# Mutating a minibinder against a GFA family protein

The surface covered by the binder lay across several strands of the target, a GFA family protein from Pseudomonadota, and extended onto neighbouring loops and helices. It combined aromatic and aliphatic side chains with charged and polar groups.

Target sequence: MEQAMNAIEGGCACGAVRYRSNSAPVFSLHCHCRQCQRISGTGHASLFGLPAASVVMTGDLKLHQLIADSGNRVSAGFCPQCGNPVMKRSSGHPDLLFLHAATLDDPAQFKADRVVWSASRPPWDHIDPDLPCD

Starting binder, 81 residues: SSLFSREGMSDEFRRLLYKVIAVEGMGGDEYGEPADKEEVKREVVEAAKDDPEFMERFLEVLSRYFSEFARELEELWRERQ

Predicted structure:
Amino acid sequence: MEQAMNAIEGGCACGAVRYRSNSAPVFSLHCHCRQCQRISGTGHASLFGLPAASVVMTGDLKLHQLIADSGNRVSAGFCPQCGNPVMKRSSGHPDLLFLHAATLDDPAQFKADRVVWSASRPPWDHIDPDLPCD
Amino acid sequence: SSLFSREGMSDEFRRLLYKVIAVEGMGGDEYGEPADKEEVKREVVEAAKDDPEFMERFLEVLSRYFSEFARELEELWRERQ
């Protein structure tokens, strides 16, 4: 039997927003920057990147616009029915879509490669000491 | 494999790639030190200074999804040659 490629599938807590892609992640990371903390509701965001063109998304996201320290425009997409953060885009990478790992149907599909903005980690949010940092 | 695969790249190369992701894609610290794209570009140029293949490879990897950053980095690299 040929082994199936595992599609990446996920969505918000209430199911109104769903996504699917057959692409492997371009990157996977934990970010401790303050914006990521506020958006995720804990001490970091766990994010993976997919080619935007590879993602089929259904349902209506609402976008919250932010200005990054870099000056780039960042769009944080969330489900307006349940509030769940789902995705993020930046004007710095218009062809990438960042997805919150917590929205994966199978959370084990996410494995972070690196921690960024590690200096901003709150004291109560523990990181895997074996992960390389920025 | 993916552009940011663990295989075939040094830790320094991956660290700098993730610094580009961080400065270009993440919101940053409203109350901390701001990200600095120019500092990241200078750091890459310094890492490549004795290894021009590093710069060629780095620009190739960036060109798919970070094309504007890649063009700016290449301009800085050419100015320093």

All structures and outcomes here were computed, and no affinity was measured. A script chose the binder mutations, and each variant was compared with the baseline, the best design up to that point.

## F4W, Y18E and I21A

The takeaway for F4W, Y18E and I21A was that predicted binding deteriorated sharply. In the starting design, loop residue F4 lay against target V26 and F27, and I21, in the first helix, also touched F27. Nearby, the binder's Y18 covered target F27, L29, R114 and V116 and hydrogen-bonded to D113. The variant could not be placed reliably. Stripping hydrophobic surface from the helix was a plausible cause, although no mutation was isolated.

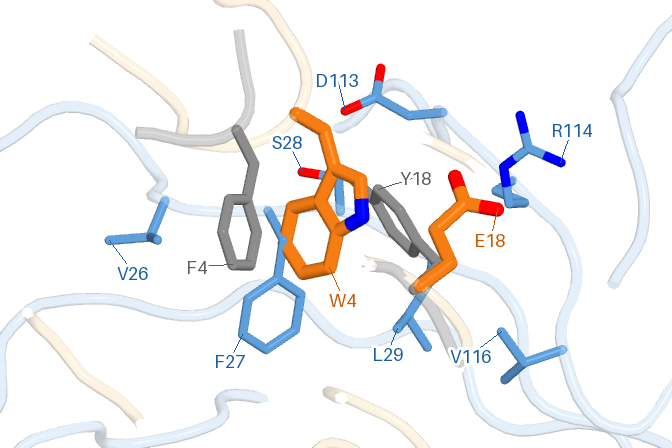
Y18E and F4W laid onto the earlier pose near target V26, F27, L29 and R114, with old side chains gray, new ones orange and target residues blue. Throughout, dashed lines are the polar contacts of just the one model drawn; some don't hold up in repeat predictions, and the text doesn't count them.

## D11S, Y18R and F66M

The affinity of the D11S, Y18R and F66M variant probably sank far below the baseline. The binder's D11 had formed a salt bridge with target R114, and its F66 had rested on target H93 and L96. Again, no dependable pose emerged. Both variants had replaced Y18 with a charged residue, suggesting that its ring mattered, though the accompanying mutations left this uncertain.

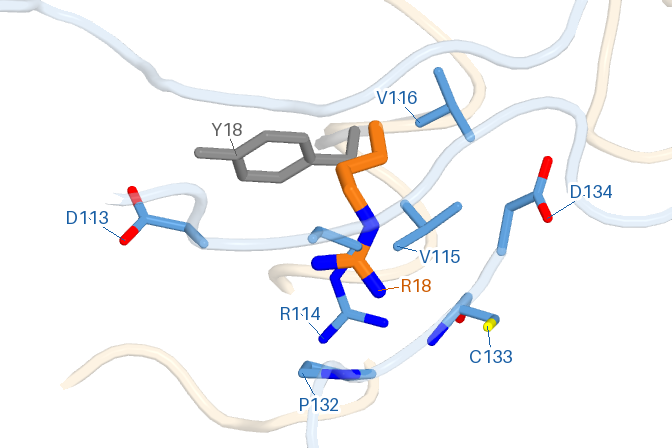
Y18R laid onto the earlier pose near target D113, R114 and V116.

## R64F

It seemed that R64F left predicted affinity about where it was. Neither side chain at this position in the third helix made lasting contact with the target, so the new ring apparently had nothing to engage. The mutation was not kept.

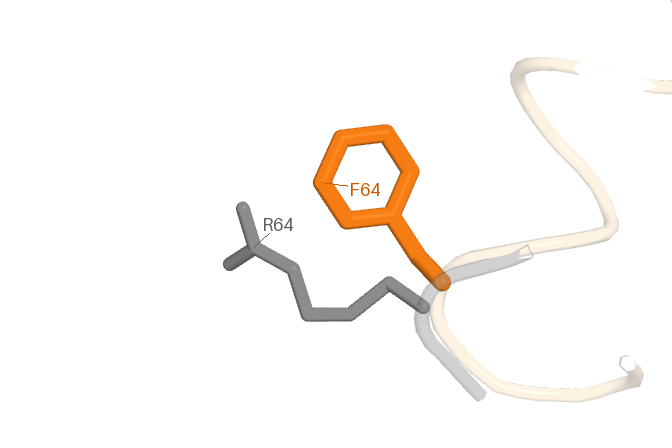
R64F, with no target residue close enough to be drawn.

## G28D

The sequence containing G28D was predicted to bind more tightly and became the baseline. Glycine, in the loop after the first helix, had offered only a backbone hydrogen bond to target Q35. Aspartate lay against target C33, R34 and W117. It hydrogen-bonded to W117, S120 and the backbone of R34, while its own backbone bonded to D69. A short carboxylate probably suited this cluster of donors, outweighing the hydrogen bonds lost by binder G27 and D29.

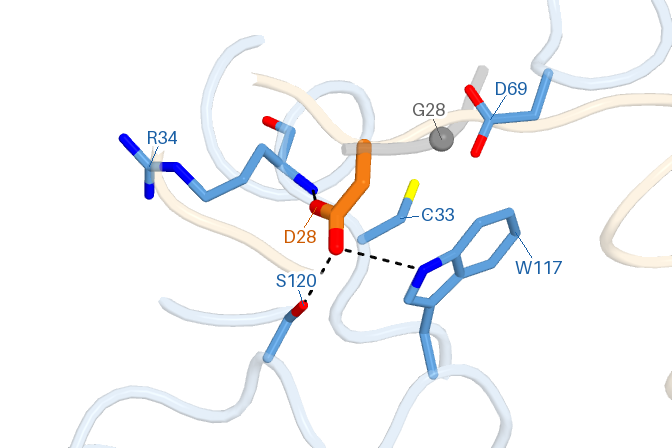
G28D among target C33, R34, D69, W117 and S120.

## F4L, M26G and A35M

The verdict on F4L, M26G and A35M was reduced binding in the model, and the set was dropped. Leucine at position 4 still touched target V26, and methionine at position 35 still touched W117, though each lost a backbone hydrogen bond. The binder's M26, however, had nestled among target L29, C31, C33, F98 and W117, whereas glycine only grazed the surface. Emptying that hydrophobic pocket was the likeliest cost, but this variant alone could not establish it.

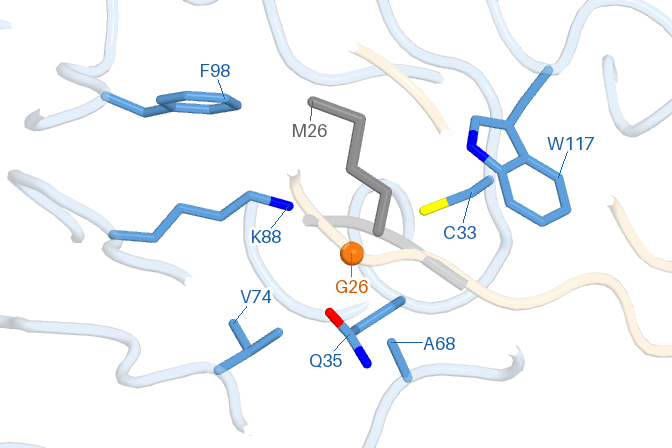
M26G near target C33, Q35, F98 and W117.

## R15F, E24N and D29Y

Once R15F, E24N and D29Y were made, the modelled interaction was severely undermined, and none was retained. Position 15 still touched target D134. Asparagine at position 24 kept the backbone bonds to target N72 and S90 but lost glutamate's side-chain bond to N72. Tyrosine at position 29 lay on target Q35 and D69, giving up aspartate's salt bridges with R34 and R38. Lost charge pairing may have contributed, although the effects could not be separated.

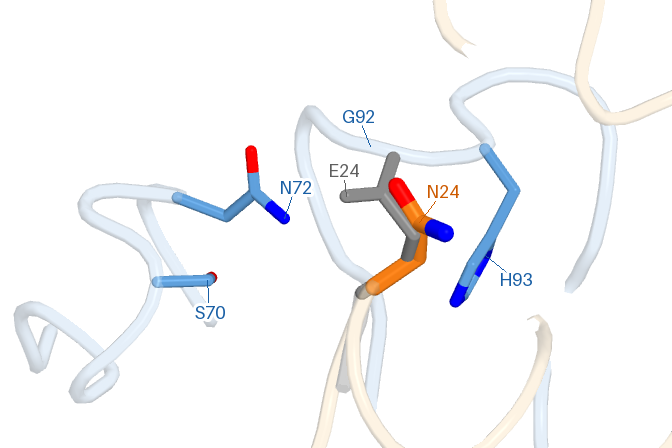
E24N beside target S70, N72, G92 and H93.

## M26G

For M26G alone, the takeaway was that predicted binding deteriorated. Glycine made a backbone hydrogen bond to target Q35, but the packing around L29, F98 and W117 was gone. This supported the inference that the pocket needed a hydrophobic side chain, and methionine stayed.

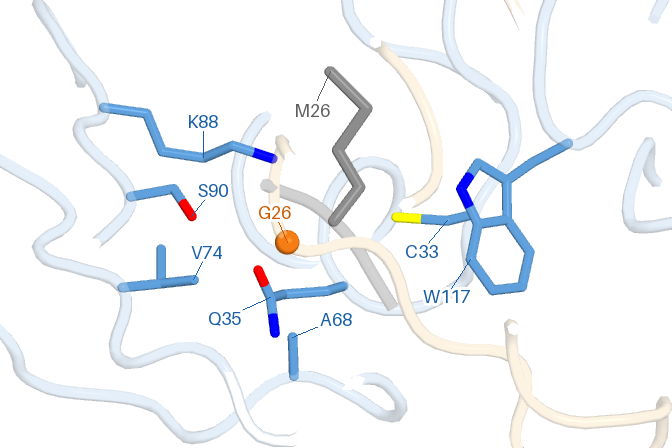
M26G near target C33, Q35, A68 and W117.

## G27D

The G27D variant's affinity probably fell below the baseline. This loop glycine had bonded to target Q35 through its backbone. Aspartate instead touched target A68 and D69 and hydrogen-bonded to D69 and S70, leaving Q35 behind. The new bonds apparently did not compensate, perhaps because the side chain crowded the loop or brought its charge near target D69. Glycine was retained.

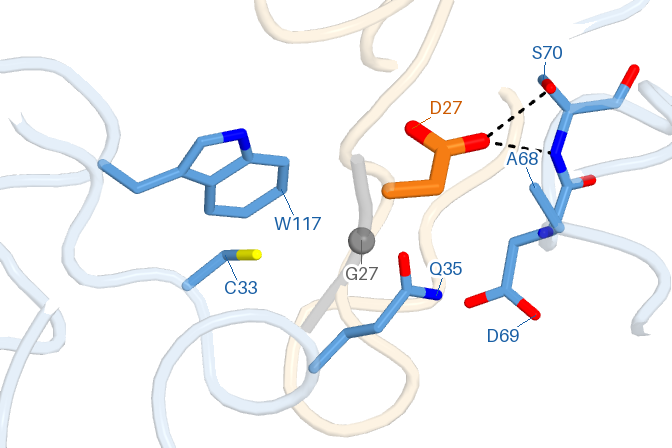
G27D beside target Q35, A68, D69 and S70.

## L76Y

L76Y appeared to leave computed affinity essentially where it was. This position in the fourth helix had no persistent target contact as either leucine or tyrosine, and the baseline stood.

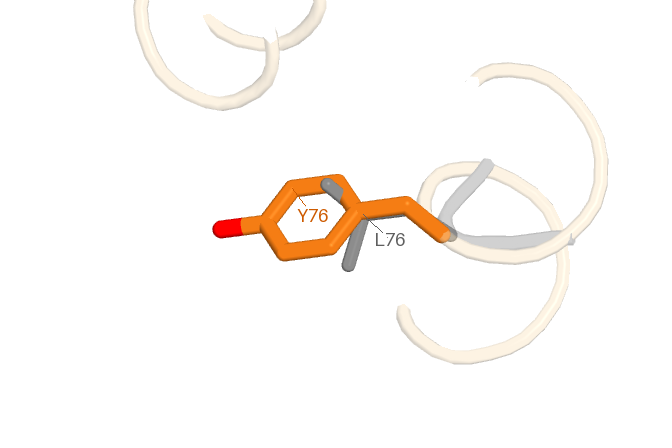
L76Y, with no target residue near enough to be shown.

## I21E

The sequence containing I21E was predicted to bind far more loosely and was set aside. Like isoleucine, glutamate touched target F27, and it added a salt bridge with R114. Meanwhile, binder S2 and F4 lost their hold on target V26. Placing a charge against an aromatic surface probably cost more than the ion pair returned.

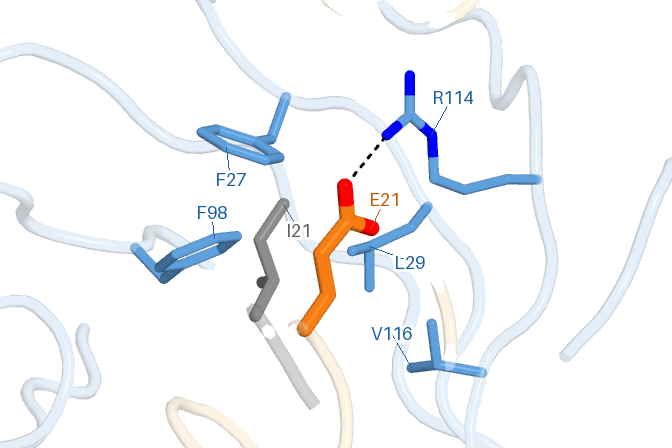
I21E near target F27, L29, F98 and R114.

## A35M

The verdict on A35M was improved binding in the model, and it joined G28D in the baseline. Both alanine and methionine at this loop position touched target W117 and made a backbone hydrogen bond to D69, so the direct contacts did not explain the gain. The longer side chain may have covered the tryptophan better. Elsewhere, binder I21 reached target F98, and binder E24 bonded to target S70.

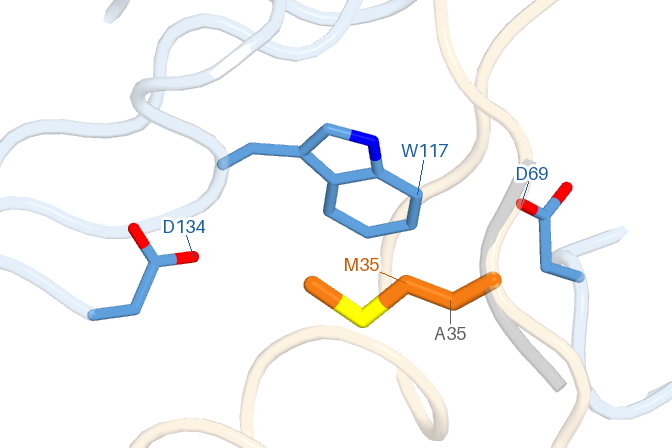
A35M near target D69, W117 and D134.

## M26G on the A35M baseline

Once M26G was made in this background, the predicted interaction was greatly undermined. Glycine merely brushed target C33, A68, V74 and S90, and binder I21, A22 and V23 also lost packing. Methionine at position 35 evidently could not substitute for a filled pocket, so M26 remained.

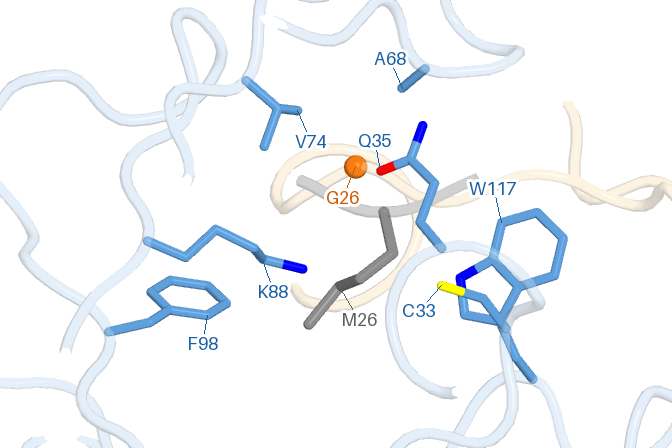
M26G near target C33, A68, V74, F98 and W117.

## L3V

The takeaway for L3V was that predicted binding held about steady. Leucine, near the binder's N-terminus, had no stable contact in this baseline. Valine touched target V26 and formed backbone hydrogen bonds with P25 and V26. These peripheral contacts brought no clear benefit, and the mutation was not adopted.

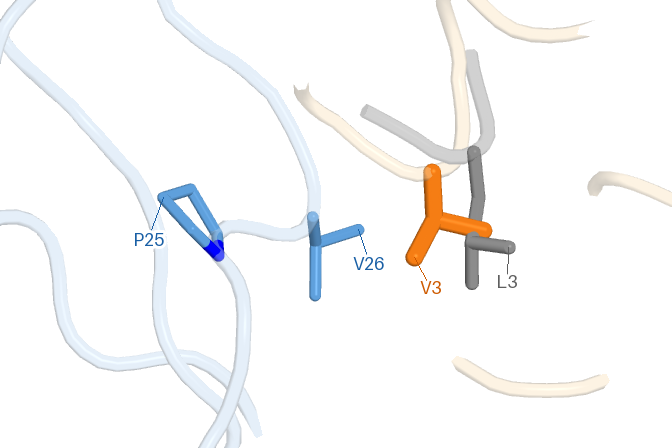
L3V beside target P25 and V26.

## F4L, M9Y and G25S

The affinity of the F4L, M9Y and G25S variant probably rose above the baseline, and all three were carried forward. Leucine kept phenylalanine's contact with target V26 and added a backbone hydrogen bond to it. Position 9 stayed clear of the target. Serine, at the end of the first helix, preserved glycine's backbone bond to target K88 while bonding to H93 and touching F98. A small hydroxyl side chain plausibly suited this partly polar niche, but no single mutation could be credited.

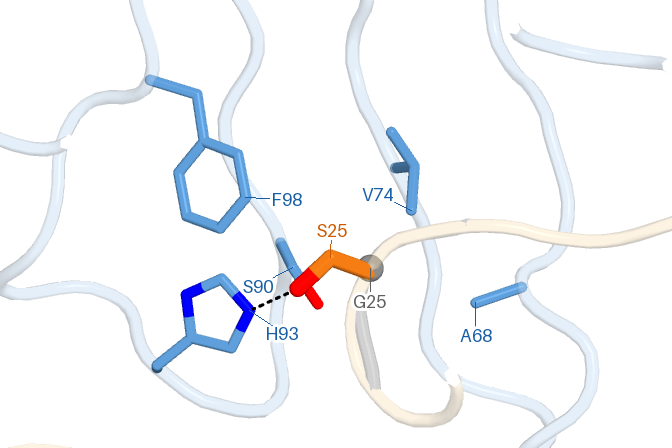
G25S near target V74, S90, H93 and F98.

## S2N, R14Y and G27A

It seemed that S2N, R14Y and G27A left modelled affinity roughly where it was, and they were not kept. Asparagine preserved serine's hydrogen bond to target D113, and position 14 only skimmed target R114 before and after. Alanine kept a backbone bond to target Q35 and rested against Q35 and A68. A methyl group thus appeared tolerable at position 27, at least in this combination.

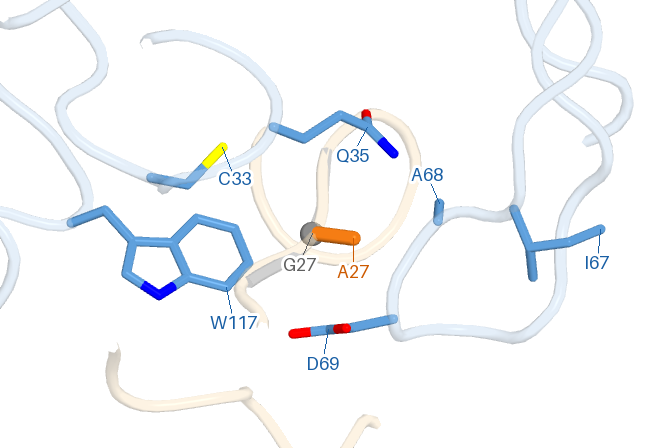
G27A beside target Q35, A68 and D69.

## G27H

The sequence containing G27H was predicted to bind much more loosely, so glycine stayed. Histidine kept a backbone bond to target Q35, touched A68 and hydrogen-bonded to D69, but binder A22 and M26 both lost contact with target W117. Together with the aspartate and alanine results, this suggested room for only a very small residue.

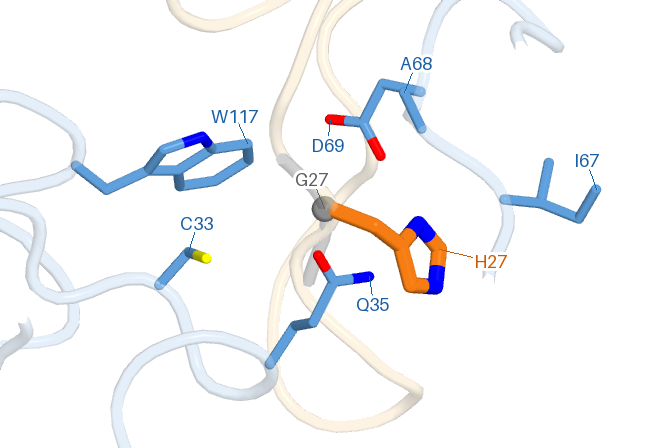
G27H near target Q35, A68, D69 and W117.

## The final design

The best design carried F4L, M9Y, G25S, G28D and A35M. It was predicted to bind far better than the starting sequence, with a confidently modelled interface.

Final sequence: SSLLSREGYSDEFRRLLYKVIAVESMGDDEYGEPMDKEEVKREVVEAAKDDPEFMERFLEVLSRYFSEFARELEELWRERQ

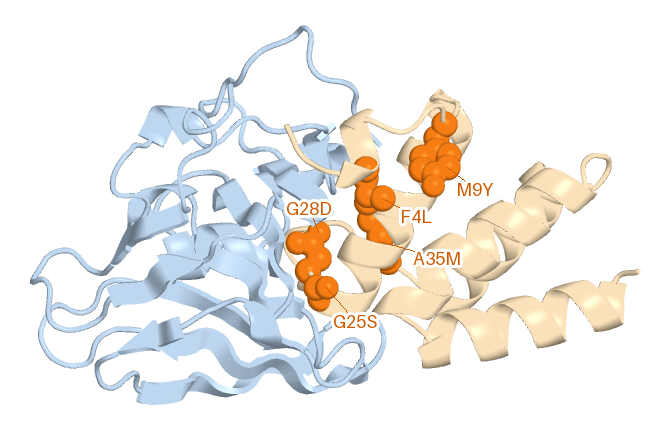
The final complex, with the target pale blue, the binder pale orange and side chains that differ from the start as orange spheres.

## What the target wanted from a binder

The predictions favored a hydrophobic anchor beside a precisely fitted polar loop. Binder M26 filled the pocket around target L29, F98 and W117, while I21 covered target F27 and F98. An aromatic residue at binder position 18 also appeared valuable, though it was never changed alone.

In the loop, the models favored glycine, or possibly alanine, at position 27, aspartate at 28 to meet target R34, W117 and S120, and methionine at 35 against target W117. Less certain, because they were changed only in combinations, were an acid at 29 facing target R34 and R38, glutamate at 24, serine at 25 and leucine at 4.

The predictions argued against emptying the pocket at position 26, placing an acid at 21 or adding bulk at 27, even when new hydrogen bonds or salt bridges appeared. Aromatic substitutions away from the interface offered no predicted gain on their own.